Researcher: The binder covers a helical surface on a phasin domain-containing protein from Skermanella, where charged and polar side chains surround a few hydrophobic ones. It is an antibody Fv, numbered sequentially along each chain. H: marks the heavy chain, L: the light chain, and residues without a prefix belong to the target.

Target sequence: MSAIKGFSVPNFDFGTIFDIQRKNIEAFTAASQTFSQGLQTVAKRQSEIARQQMEQFQSLLTTAAPTAKVEDNLVKQADLVKAAYEKNVSNARELQDILTKVTTEASDILSRRVVASLDEIKSVAQKPKTVERTAKAA

Starting design: VH: EVQLVESGGGLVQPGGSLRLSCAASGFDFEYFQMVWVRQAPGKGLEWVAFIQLLGTIIYYADTMKGRFTISRDNSKNTLYLQMNSLRAEDTAVYYCTRSRLLNADGTVWGQGTLVTVSS VL: DIQMTQSPSSLSASVGDRVTITCSASSSSVLLYWYQQKPGKSPKPWIYRVDNLVSGVPSRFSGSGSGTDFTLTISSLQPEDFATYYCQHEYGFTSTFGQGTKVEIK

Here is the predicted structure of the unmutated complex.
Amino acid sequence: MSAIKGFSVPNFDFGTIFDIQRKNIEAFTAASQTFSQGLQTVAKRQSEIARQQMEQFQSLLTTAAPTAKVEDNLVKQADLVKAAYEKNVSNARELQDILTKVTTEASDILSRRVVASLDEIKSVAQKPKTVERTAKAA
Amino acid sequence: EVQLVESGGGLVQPGGSLRLSCAASGFDFEYFQMVWVRQAPGKGLEWVAFIQLLGTIIYYADTMKGRFTISRDNSKNTLYLQMNSLRAEDTAVYYCTRSRLLNADGTVWGQGTLVTVSS
Amino acid sequence: DIQMTQSPSSLSASVGDRVTITCSASSSSVLLYWYQQKPGKSPKPWIYRVDNLVSGVPSRFSGSGSGTDFTLTISSLQPEDFATYYCQHEYGFTSTFGQGTKVEIK
């Protein structure tokens, strides 16, 4: 605060610094929206998968015949467990795809904004000579 | 106003090469993913290539792999598509698009540039 | 490689009709998008992630579906809805478009 009173107003372009912070907030908001949309998408798909799994288990229970041979039922159960496992692996890969996209985009927005804001701050610190030249020409 | 303007289309013989450009204005180009999409005359849309905003993740449609190269120059706000070994089936209007993953609200399309491959 | 099948390829309907376009994917996802394209124009984003309308899209449009089967519905067709509609499925960093459905108004 005390440095502002001595020199800082001509050496600091507070309008430009506010613009940098607005861009930072916009980038954080965009990254946060990407995360929110991604979580919503994962939750929606996970609910659909859970319903499909319940329907498969209900179908399994209704197809087991108490009068069939034990070995025939064991083979059938093994086939159904194998199919359910393969489907579960496929579902996990789909959810991972959504999460990878979300984290990649959000991380890239934030990472790029961090680098850009540092470059902009550095440029603001280096520009007081241009303001002096403009004022002299008036 | 957000604009994408494609250029570099034209008539080329089979086996030839062509470089498309897409000039971006009105937005911070470096914060967006870019995609090329093409549309053969009287046909539907076909996804061609994707480049992520850092330029480190690039994907191509299988039919273009090895022949087409997508690149970007963030200092010039320009997206490129280098097309080599062109075939008659590559005749199309080529669109450049900007987008964000999972969200079409920010997607913008250019007007397209026509590439004709014939002898 | 994901395939998209869009149906019908074209349709004719009267103003006020309810119109339904379907899109089937070879692999399940909720990452399905719709685009509107008028003759001589670039495609416009219309619906994203199955059922979210892009800003400025009229409320008579809706999207629905899950798994591999998806629907775009126009509840009351208007003359300005004459266009070709495309679905797009996204997986990884690649995507596939449907063949398109041309909507004609009589």
């Amino acid at each position: 605060m005390s440095a502002i009173k001595g020199f800082s107003v001509p050496n600091f372009d507070f309008g430009t610094i506010f613009d940098i912070q607005r861009k930072n907030i916009e980038a954080f908001t965009a990254a946060s929206q990407t995360f929110s949309q991604g979580l919503q998408t994962v939750a929606k798909r996970q609910s659909e998968i859970a319903r499909q799994q319940m329907e498969q288990f209900q179908s399994l229970l209704t197809t087991a015949a108490p009068t069939a041979k034990v070995e025939d039922n064991l083979v059938k159960q093994a086939d159904l467990v194998k199919a359910a496992y393969e489907k579960n692996v496929s579902n996990a890969r789909e959810l991972q795809d959504i999460l990878t996209k979300v984290t990649t985009e959000a991380s890239d927005i934030l990472s790029r904004r961090v680098v850009a804001s540092l470059d902009e701050i550095k440029s603001v610190a280096q520009k007081p000579k241009t303001v002096e030249r403009t004022a002299k020409a008036a | 106003e957000v604009q994408l303007v494609e250029s570099g289309g034209g008539l080329v013989q089979p086996g030839g090469s062509l470089r498309l450009s897409c000039a971006a204005s009105g937005f911070d180009f470096e914060y967006f993913q870019m995609v090329w999409v093409r549309q053969a005359p009287g046909k539907g849309l076909e996804w061609v290539a994707f480049i992520q905003l850092l330029g480190t993740i690039i994907y191509y449609a299988d039919t273009m792999k090895g022949r087409f190269t997508i690149s970007r120059d963030n200092s010039k706000n320009t997206l490129y598509l280098q097309m080599n070994s062109l075939r008659a089936e590559d005749t199309a209007v080529y669109y450049c698009t900007r987008s964000r993953l999972l969200n079409a609200d920010g997607t913008v399309w250019g007007q397209g540039t026509l590439v004709t491959v014939s002898s | 490689d994901i395939q998209m099948t869009q149906s019908p390829s074209s349709l004719s309907a009267s103003v006020g009709d309810r119109v339904t376009i379907t899109c089937s994917a070879s692999s399940s996802s909720v990452l399905l998008y719709w685009y509107q394209q008028k003759p001589g124009k670039s495609p416009k984003p219309w619906i994203y992630r199955v059922d979210n309308l892009v800003s400025g899209v009229p409320s008579r449009f809706s999207g629905s579906g899950s798994g591999t089967d998806f629907t775009l519905t126009i509840s009351s067709l208007q003359p300005e809805d004459f266009a070709t509609y495309y679905c797009q499925h996204e997986y990884g960093f690649t995507s596939t478009f449907g063949q398109g459905t041309k909507v004609e108004i009589k």

Modeller: Every structure and outcome here is a computed prediction, and none has been measured experimentally. Each variant is compared with the parent sequence, meaning the best design so far.

Researcher: H:Leu53, in CDR-H2, rests against Asp108. Is the H:L53W variant predicted to lose affinity?

Modeller: Yes, predicted affinity is lost. No reliable pose emerges, so the tryptophan's contacts are unknown. Its large, rigid ring may not fit where leucine does.

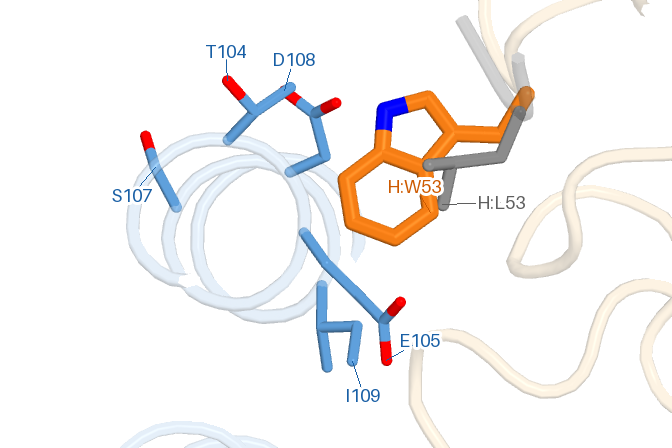
H:L53W laid onto the parent's pose near Thr104, Glu105, Ser107, Asp108 and Ile109, with the old side chain gray, the new one orange and target residues blue. The close-ups each come from a single predicted structure, whose polar contacts are dashed; the text goes by what most predictions agree on, which may be fewer bonds.

Researcher: L:Ser28 in CDR-L1 hydrogen-bonds to Glu94, while L:Val50 in CDR-L2 has no consistent target contact. How does L:S28K+L:V50Y look for binding?

Modeller: Poor; modelled binding deteriorates, and the binder's placement becomes uncertain. Both side chains grow and could crowd the interface, but their effects cannot be separated.

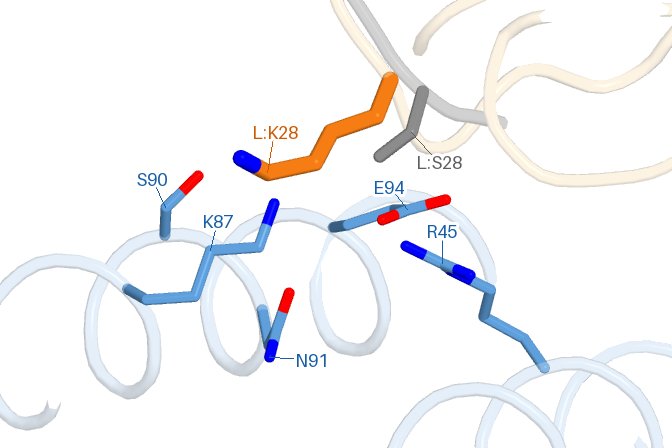
L:S28K laid onto the parent's pose near Arg45, Asn91 and Glu94.

Researcher: H:Thr56 in CDR-H2 has no regular partner on the target, and L:Val30 in CDR-L1 lies against Arg45. How does H:T56N+L:V30P fare?

Modeller: It fares better in the predictions and becomes the parent sequence. H:Asn56 also lacks a partner, while L:Pro30 keeps Arg45 and adds Glu94. Proline restricts the backbone and may steady the loop against both residues, though this variant does not isolate it.

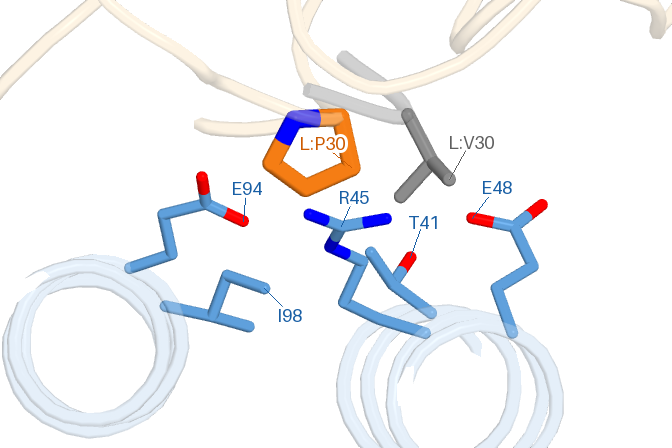
L:V30P with Thr41, Arg45, Glu94 and Ile98.

Researcher: H:Tyr31 in CDR-H1 now leans on Ile109 and Arg112. L:Leu31 in CDR-L1 and L:Glu90 in CDR-L3 both contact Lys101, the glutamate forming a salt bridge. How should H:Y31Q+L:L31M+L:E90Q be ranked?

Modeller: Below the parent sequence in predicted binding. All three new residues only graze the target: H:Gln31 at Ala27, Ile109 and Arg112, L:Met31 at Thr41 and Lys101, and L:Gln90 at Lys101. L:Arg49 also stops packing against Thr41. Losing an aromatic face and the charge that pairs with Lys101 could both matter.

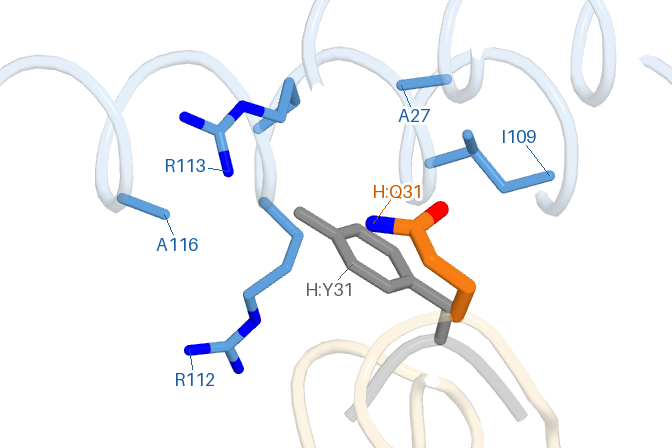
H:Y31Q with Ala27, Ile109, Arg112 and Arg113.

Researcher: L:L31F changes only that leucine beside Lys101. Briefly: what happens to binding?

Modeller: The swap severely impairs predicted binding, leaving no trustworthy pose. Phenylalanine is hydrophobic too, so the likely problem is its size or shape.

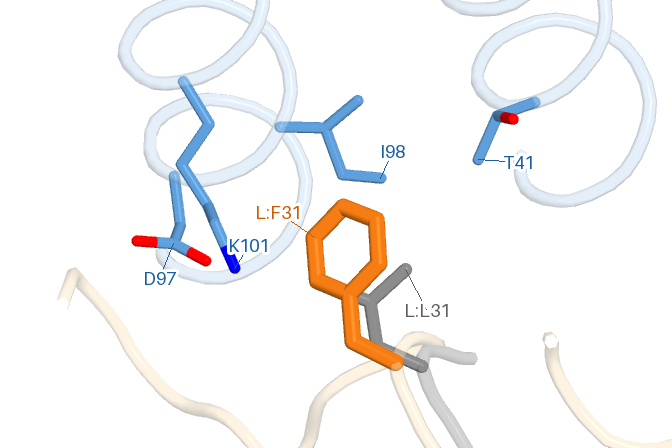
L:L31F with Thr41, Asp97, Ile98 and Lys101.

Researcher: H:Y31N+L:L31T puts smaller, polar residues in place of the tyrosine on Ile109 and Arg112 and the leucine on Lys101. Is binding enhanced?

Modeller: No, it is predicted to be greatly diminished, and the binder cannot be placed reliably. Both swaps remove nonpolar surface, which probably helps cover the isoleucine and the long carbon stems of arginine and lysine. Either could be responsible.

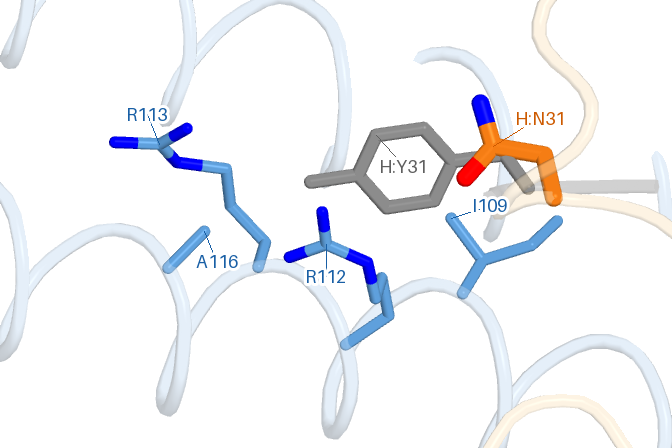
H:Y31N with Ile109, Arg112, Arg113 and Ala116.

Researcher: In the parent sequence, H:Gln52 of CDR-H2 only brushes Thr104, Glu105 and Asp108. Does H:Q52N lose affinity?

Modeller: No, it gains predicted affinity and is carried forward. H:Asn52 hydrogen-bonds to Asp108. The same amide sits on a side chain one carbon shorter, which plausibly lines it up with the carboxylate and leaves it less freedom to wander.

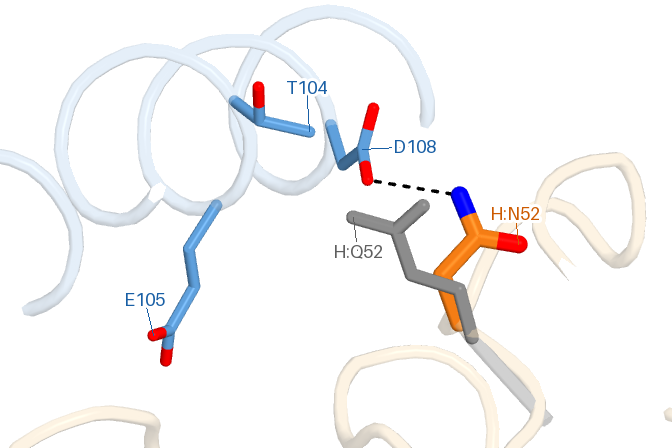
H:Q52N with Thr104, Glu105 and Asp108.

Researcher: H:Leu102, in CDR-H3, sits against Lys101 and Val102. How does H:L102A look for binding?

Modeller: Poor; computed binding deteriorates. The alanine contacts Thr34 instead. H:Leu101 trades its packing on Glu105 for Val102, L:Arg49 loses its packing on Thr41 and hydrogen-bonds to Gln37, and L:Ser66 bonds to Gln52. The binder seems to shift, suggesting that the leucine is a hydrophobic anchor whose loss the new bonds do not repay.

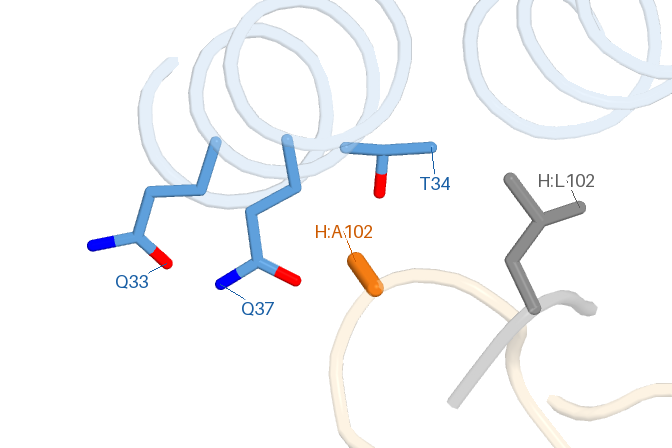
H:L102A near Gln33, Thr34 and Gln37, with the old binder laid onto the new pose.

Researcher: L:Tyr91 in CDR-L3 rests on Asp97. How does L:Y91Q fare?

Modeller: About equally in the predictions, so the parent sequence stays. L:Gln91 makes only glancing contact with Asp97 and Lys101. The ring's packing against aspartate apparently contributes little.

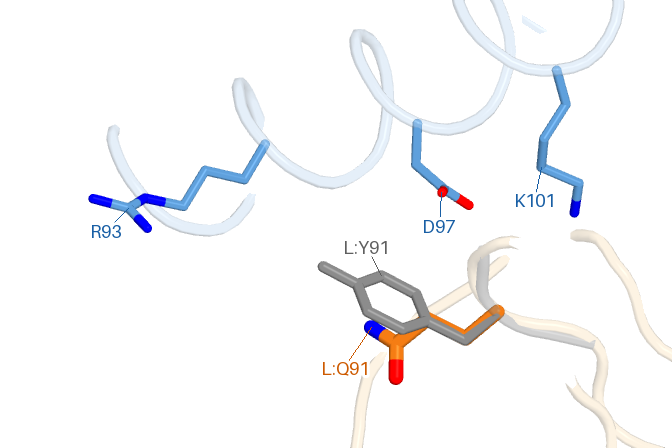
L:Y91Q with Arg93, Asp97 and Lys101.

Researcher: H:Tyr31 now lies against Arg112 and Arg113 and hydrogen-bonds to the latter. Where should H:Y31W be ranked?

Modeller: Below the parent sequence in expected binding. Tryptophan contacts Ala27, Ile109 and Arg113, and L:Leu31 picks up Ile98, but the Arg112 packing and Arg113 hydrogen bond are gone from this position. Tyrosine's combination of ring and hydroxyl probably suits these arginines better than a larger aromatic surface does.

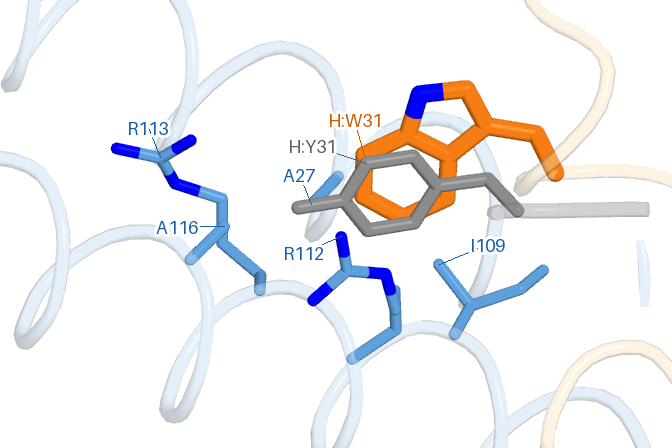
H:Y31W with Ala27, Ile109, Arg112 and Arg113.

Researcher: Its neighbour H:Phe32 makes no lasting target contact. Briefly: H:F32Y and binding?

Modeller: Essentially no predicted effect, and the parent sequence stands. H:Arg100 gains a contact with Ile109, but H:Tyr32 itself stays off the target, so its added hydroxyl seems to have nothing there to engage.

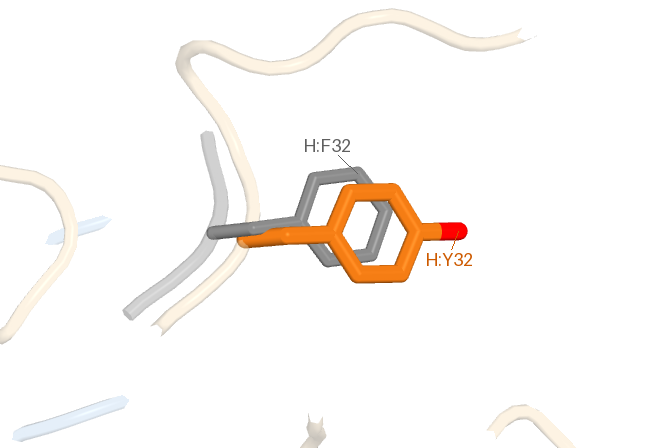
H:F32Y, with no target residue near enough to draw.

Researcher: In CDR-L3, L:Tyr91 touches Asp97 and L:Phe93 covers Lys101 and Thr104. Is binding enhanced by L:Y91G+L:F93L?

Modeller: No, modelled binding is sharply diminished, with no dependable pose. Glutamine is tolerated in place of L:Tyr91, so losing that ring is unlikely to be the whole explanation. Glycine may loosen the loop, leucine may cover less than phenylalanine, or both.

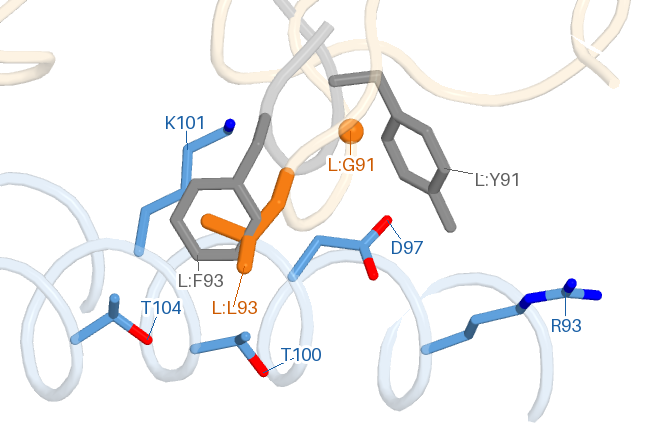
L:Y91G+L:F93L with Asp97, Thr100, Lys101 and Thr104.

Researcher: H:Asn103 in CDR-H3 nestles against Gln37 and hydrogen-bonds to it. L:Leu31 now just skims Thr41, Asp97, Ile98 and Lys101. Does H:N103L+L:L31Y lose affinity?

Modeller: Yes, predicted affinity is lost. H:Leu103, whose side chain cannot hydrogen-bond, hardly reaches Gln37. L:Tyr31 presses on Ile98 and Lys101, and L:Ser28 gains packing against Glu94, but L:Arg49 loses its hold on Thr41 and L:Phe93 leaves Lys101. The ring may displace its neighbours, consistent with L:L31F, though the missing Gln37 bond could also explain the loss.

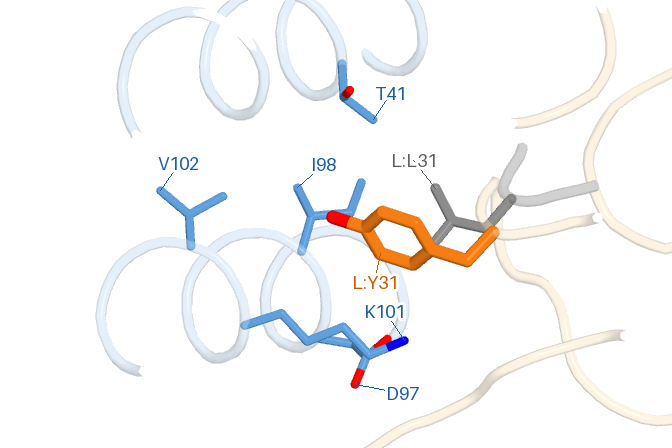
L:L31Y with Thr41, Asp97, Ile98 and Lys101.

Researcher: Neither H:Asn56 nor L:Ser95, in CDR-L3, contacts the target consistently. How does H:N56T+L:S95G look?

Modeller: Unremarkable, with predicted binding about unchanged, so neither swap is kept. The new residues also stay off the target. Restoring the threonine at no apparent cost hints that L:V30P drives the earlier gain, although the accompanying swap leaves some doubt.

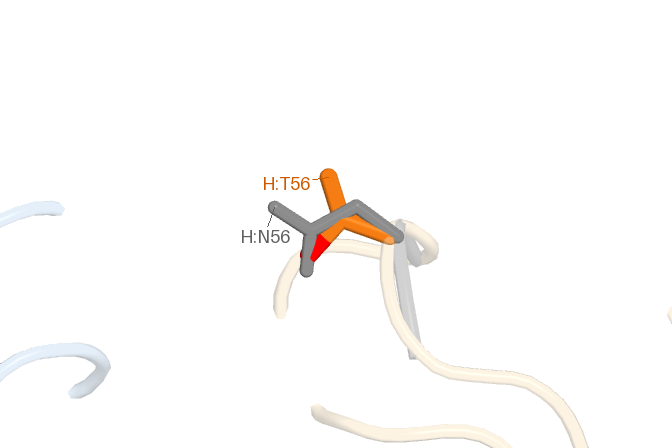
H:N56T, with no target residue close enough to show.

Researcher: H:F32Y+H:S99I+L:Y91Q joins two earlier swaps with one in CDR-H3. H:Phe32 and H:Ser99 have no stable target contacts, and L:Tyr91 rests on Asp97. How does this variant fare?

Modeller: It fares better in predicted binding and becomes the parent sequence. The contacts do not explain why: H:Tyr32 and H:Ile99 stay off the target, L:Gln91 grazes Asp97 and Lys101, and H:Arg100 loses a salt bridge to Glu105. The other two swaps are neutral singly, which points to H:S99I or to the combination, perhaps acting through loop shape.

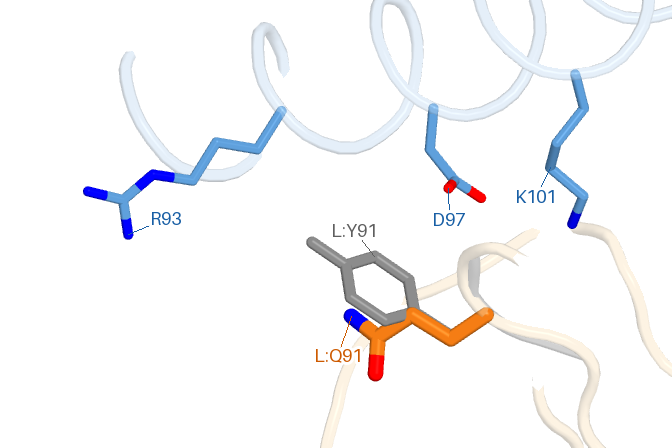
L:Y91Q beside Arg93, Asp97 and Lys101.

Researcher: L:Ser28 now hydrogen-bonds to both Arg45 and Glu94. L:Arg49, in CDR-L2, lies against Thr41 and hydrogen-bonds to it. How should L:S28R+L:R49Y be ranked?

Modeller: Below the parent sequence in computed binding. L:Arg28 forms a salt bridge with Glu94 and hydrogen bonds to Ser90 and Asn91, but sits close to the positive Arg45. L:Tyr49 touches Thr41 without the hydrogen bond. H:Tyr31 gains Ile109 and H:Arg100 regains its Glu105 salt bridge, while H:Glu30 loses packing against Arg112 and L:Pro30 against Thr41 and Ile98. Repulsion and the lost contacts may together outweigh the gains.

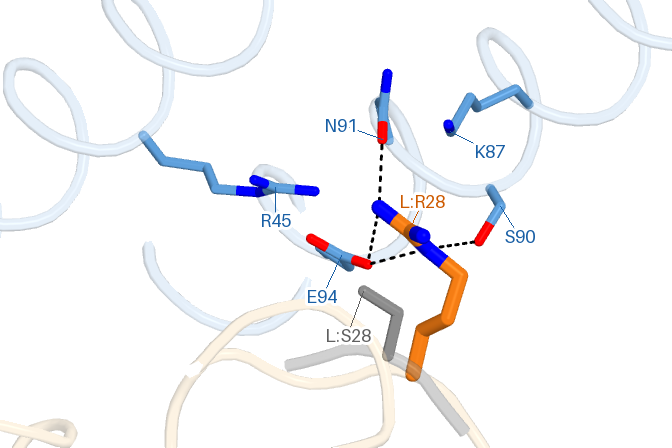
L:S28R with Arg45, Ser90, Asn91 and Glu94.

Researcher: Which design is best overall?

Modeller: The one carrying H:F32Y+H:Q52N+H:T56N+H:S99I+L:V30P+L:Y91Q. Its predicted binding is far better than the starting design's, with moderate confidence in the modelled interface.

Final design: VH: EVQLVESGGGLVQPGGSLRLSCAASGFDFEYYQMVWVRQAPGKGLEWVAFINLLGNIIYYADTMKGRFTISRDNSKNTLYLQMNSLRAEDTAVYYCTRIRLLNADGTVWGQGTLVTVSS VL: DIQMTQSPSSLSASVGDRVTITCSASSSSPLLYWYQQKPGKSPKPWIYRVDNLVSGVPSRFSGSGSGTDFTLTISSLQPEDFATYYCQHEQGFTSTFGQGTKVEIK

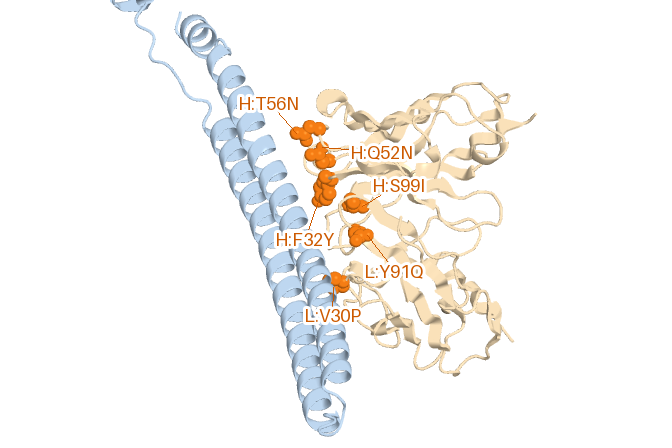
The whole final complex, with the target pale blue, the binder pale orange and side chains that differ from the start as orange spheres.

Researcher: What does this target want from a binder?

Modeller: The predictions favor hydrophobic side chains around Lys101, supplied by H:Leu101, H:Leu102 and L:Phe93, with the acidic L:Glu90 pairing with its charge and the L:Gly92 backbone bonding to it and Asp97. The acidic Glu105 and Asp108 take hydrogen bonds from the amides of H:Gln33 and H:Asn52, with H:Leu53 and H:Leu54 alongside. Farther along, H:Glu30 pairs with Arg112, and H:Tyr31 offers both arginines a ring and Arg113 a hydrogen bond.

On the other side of the site, the favored partners are mostly polar: H:Asn103 for Gln37, L:Arg49 for Thr41, L:Asp51 for Lys44, and the small, neutral L:Ser28 for Arg45 and Glu94, next to the compact L:Pro30.

The predictions argue against tryptophan replacing H:Leu53 or H:Tyr31, phenylalanine replacing L:Leu31, and trimming H:Leu102 to alanine. Combined swaps also cast doubt on long positive side chains in place of L:Ser28 and on stripping both rings from CDR-L3. Overall they favor side chains of matching size and polarity, and new contacts are no guarantee of better predicted binding when existing ones are displaced.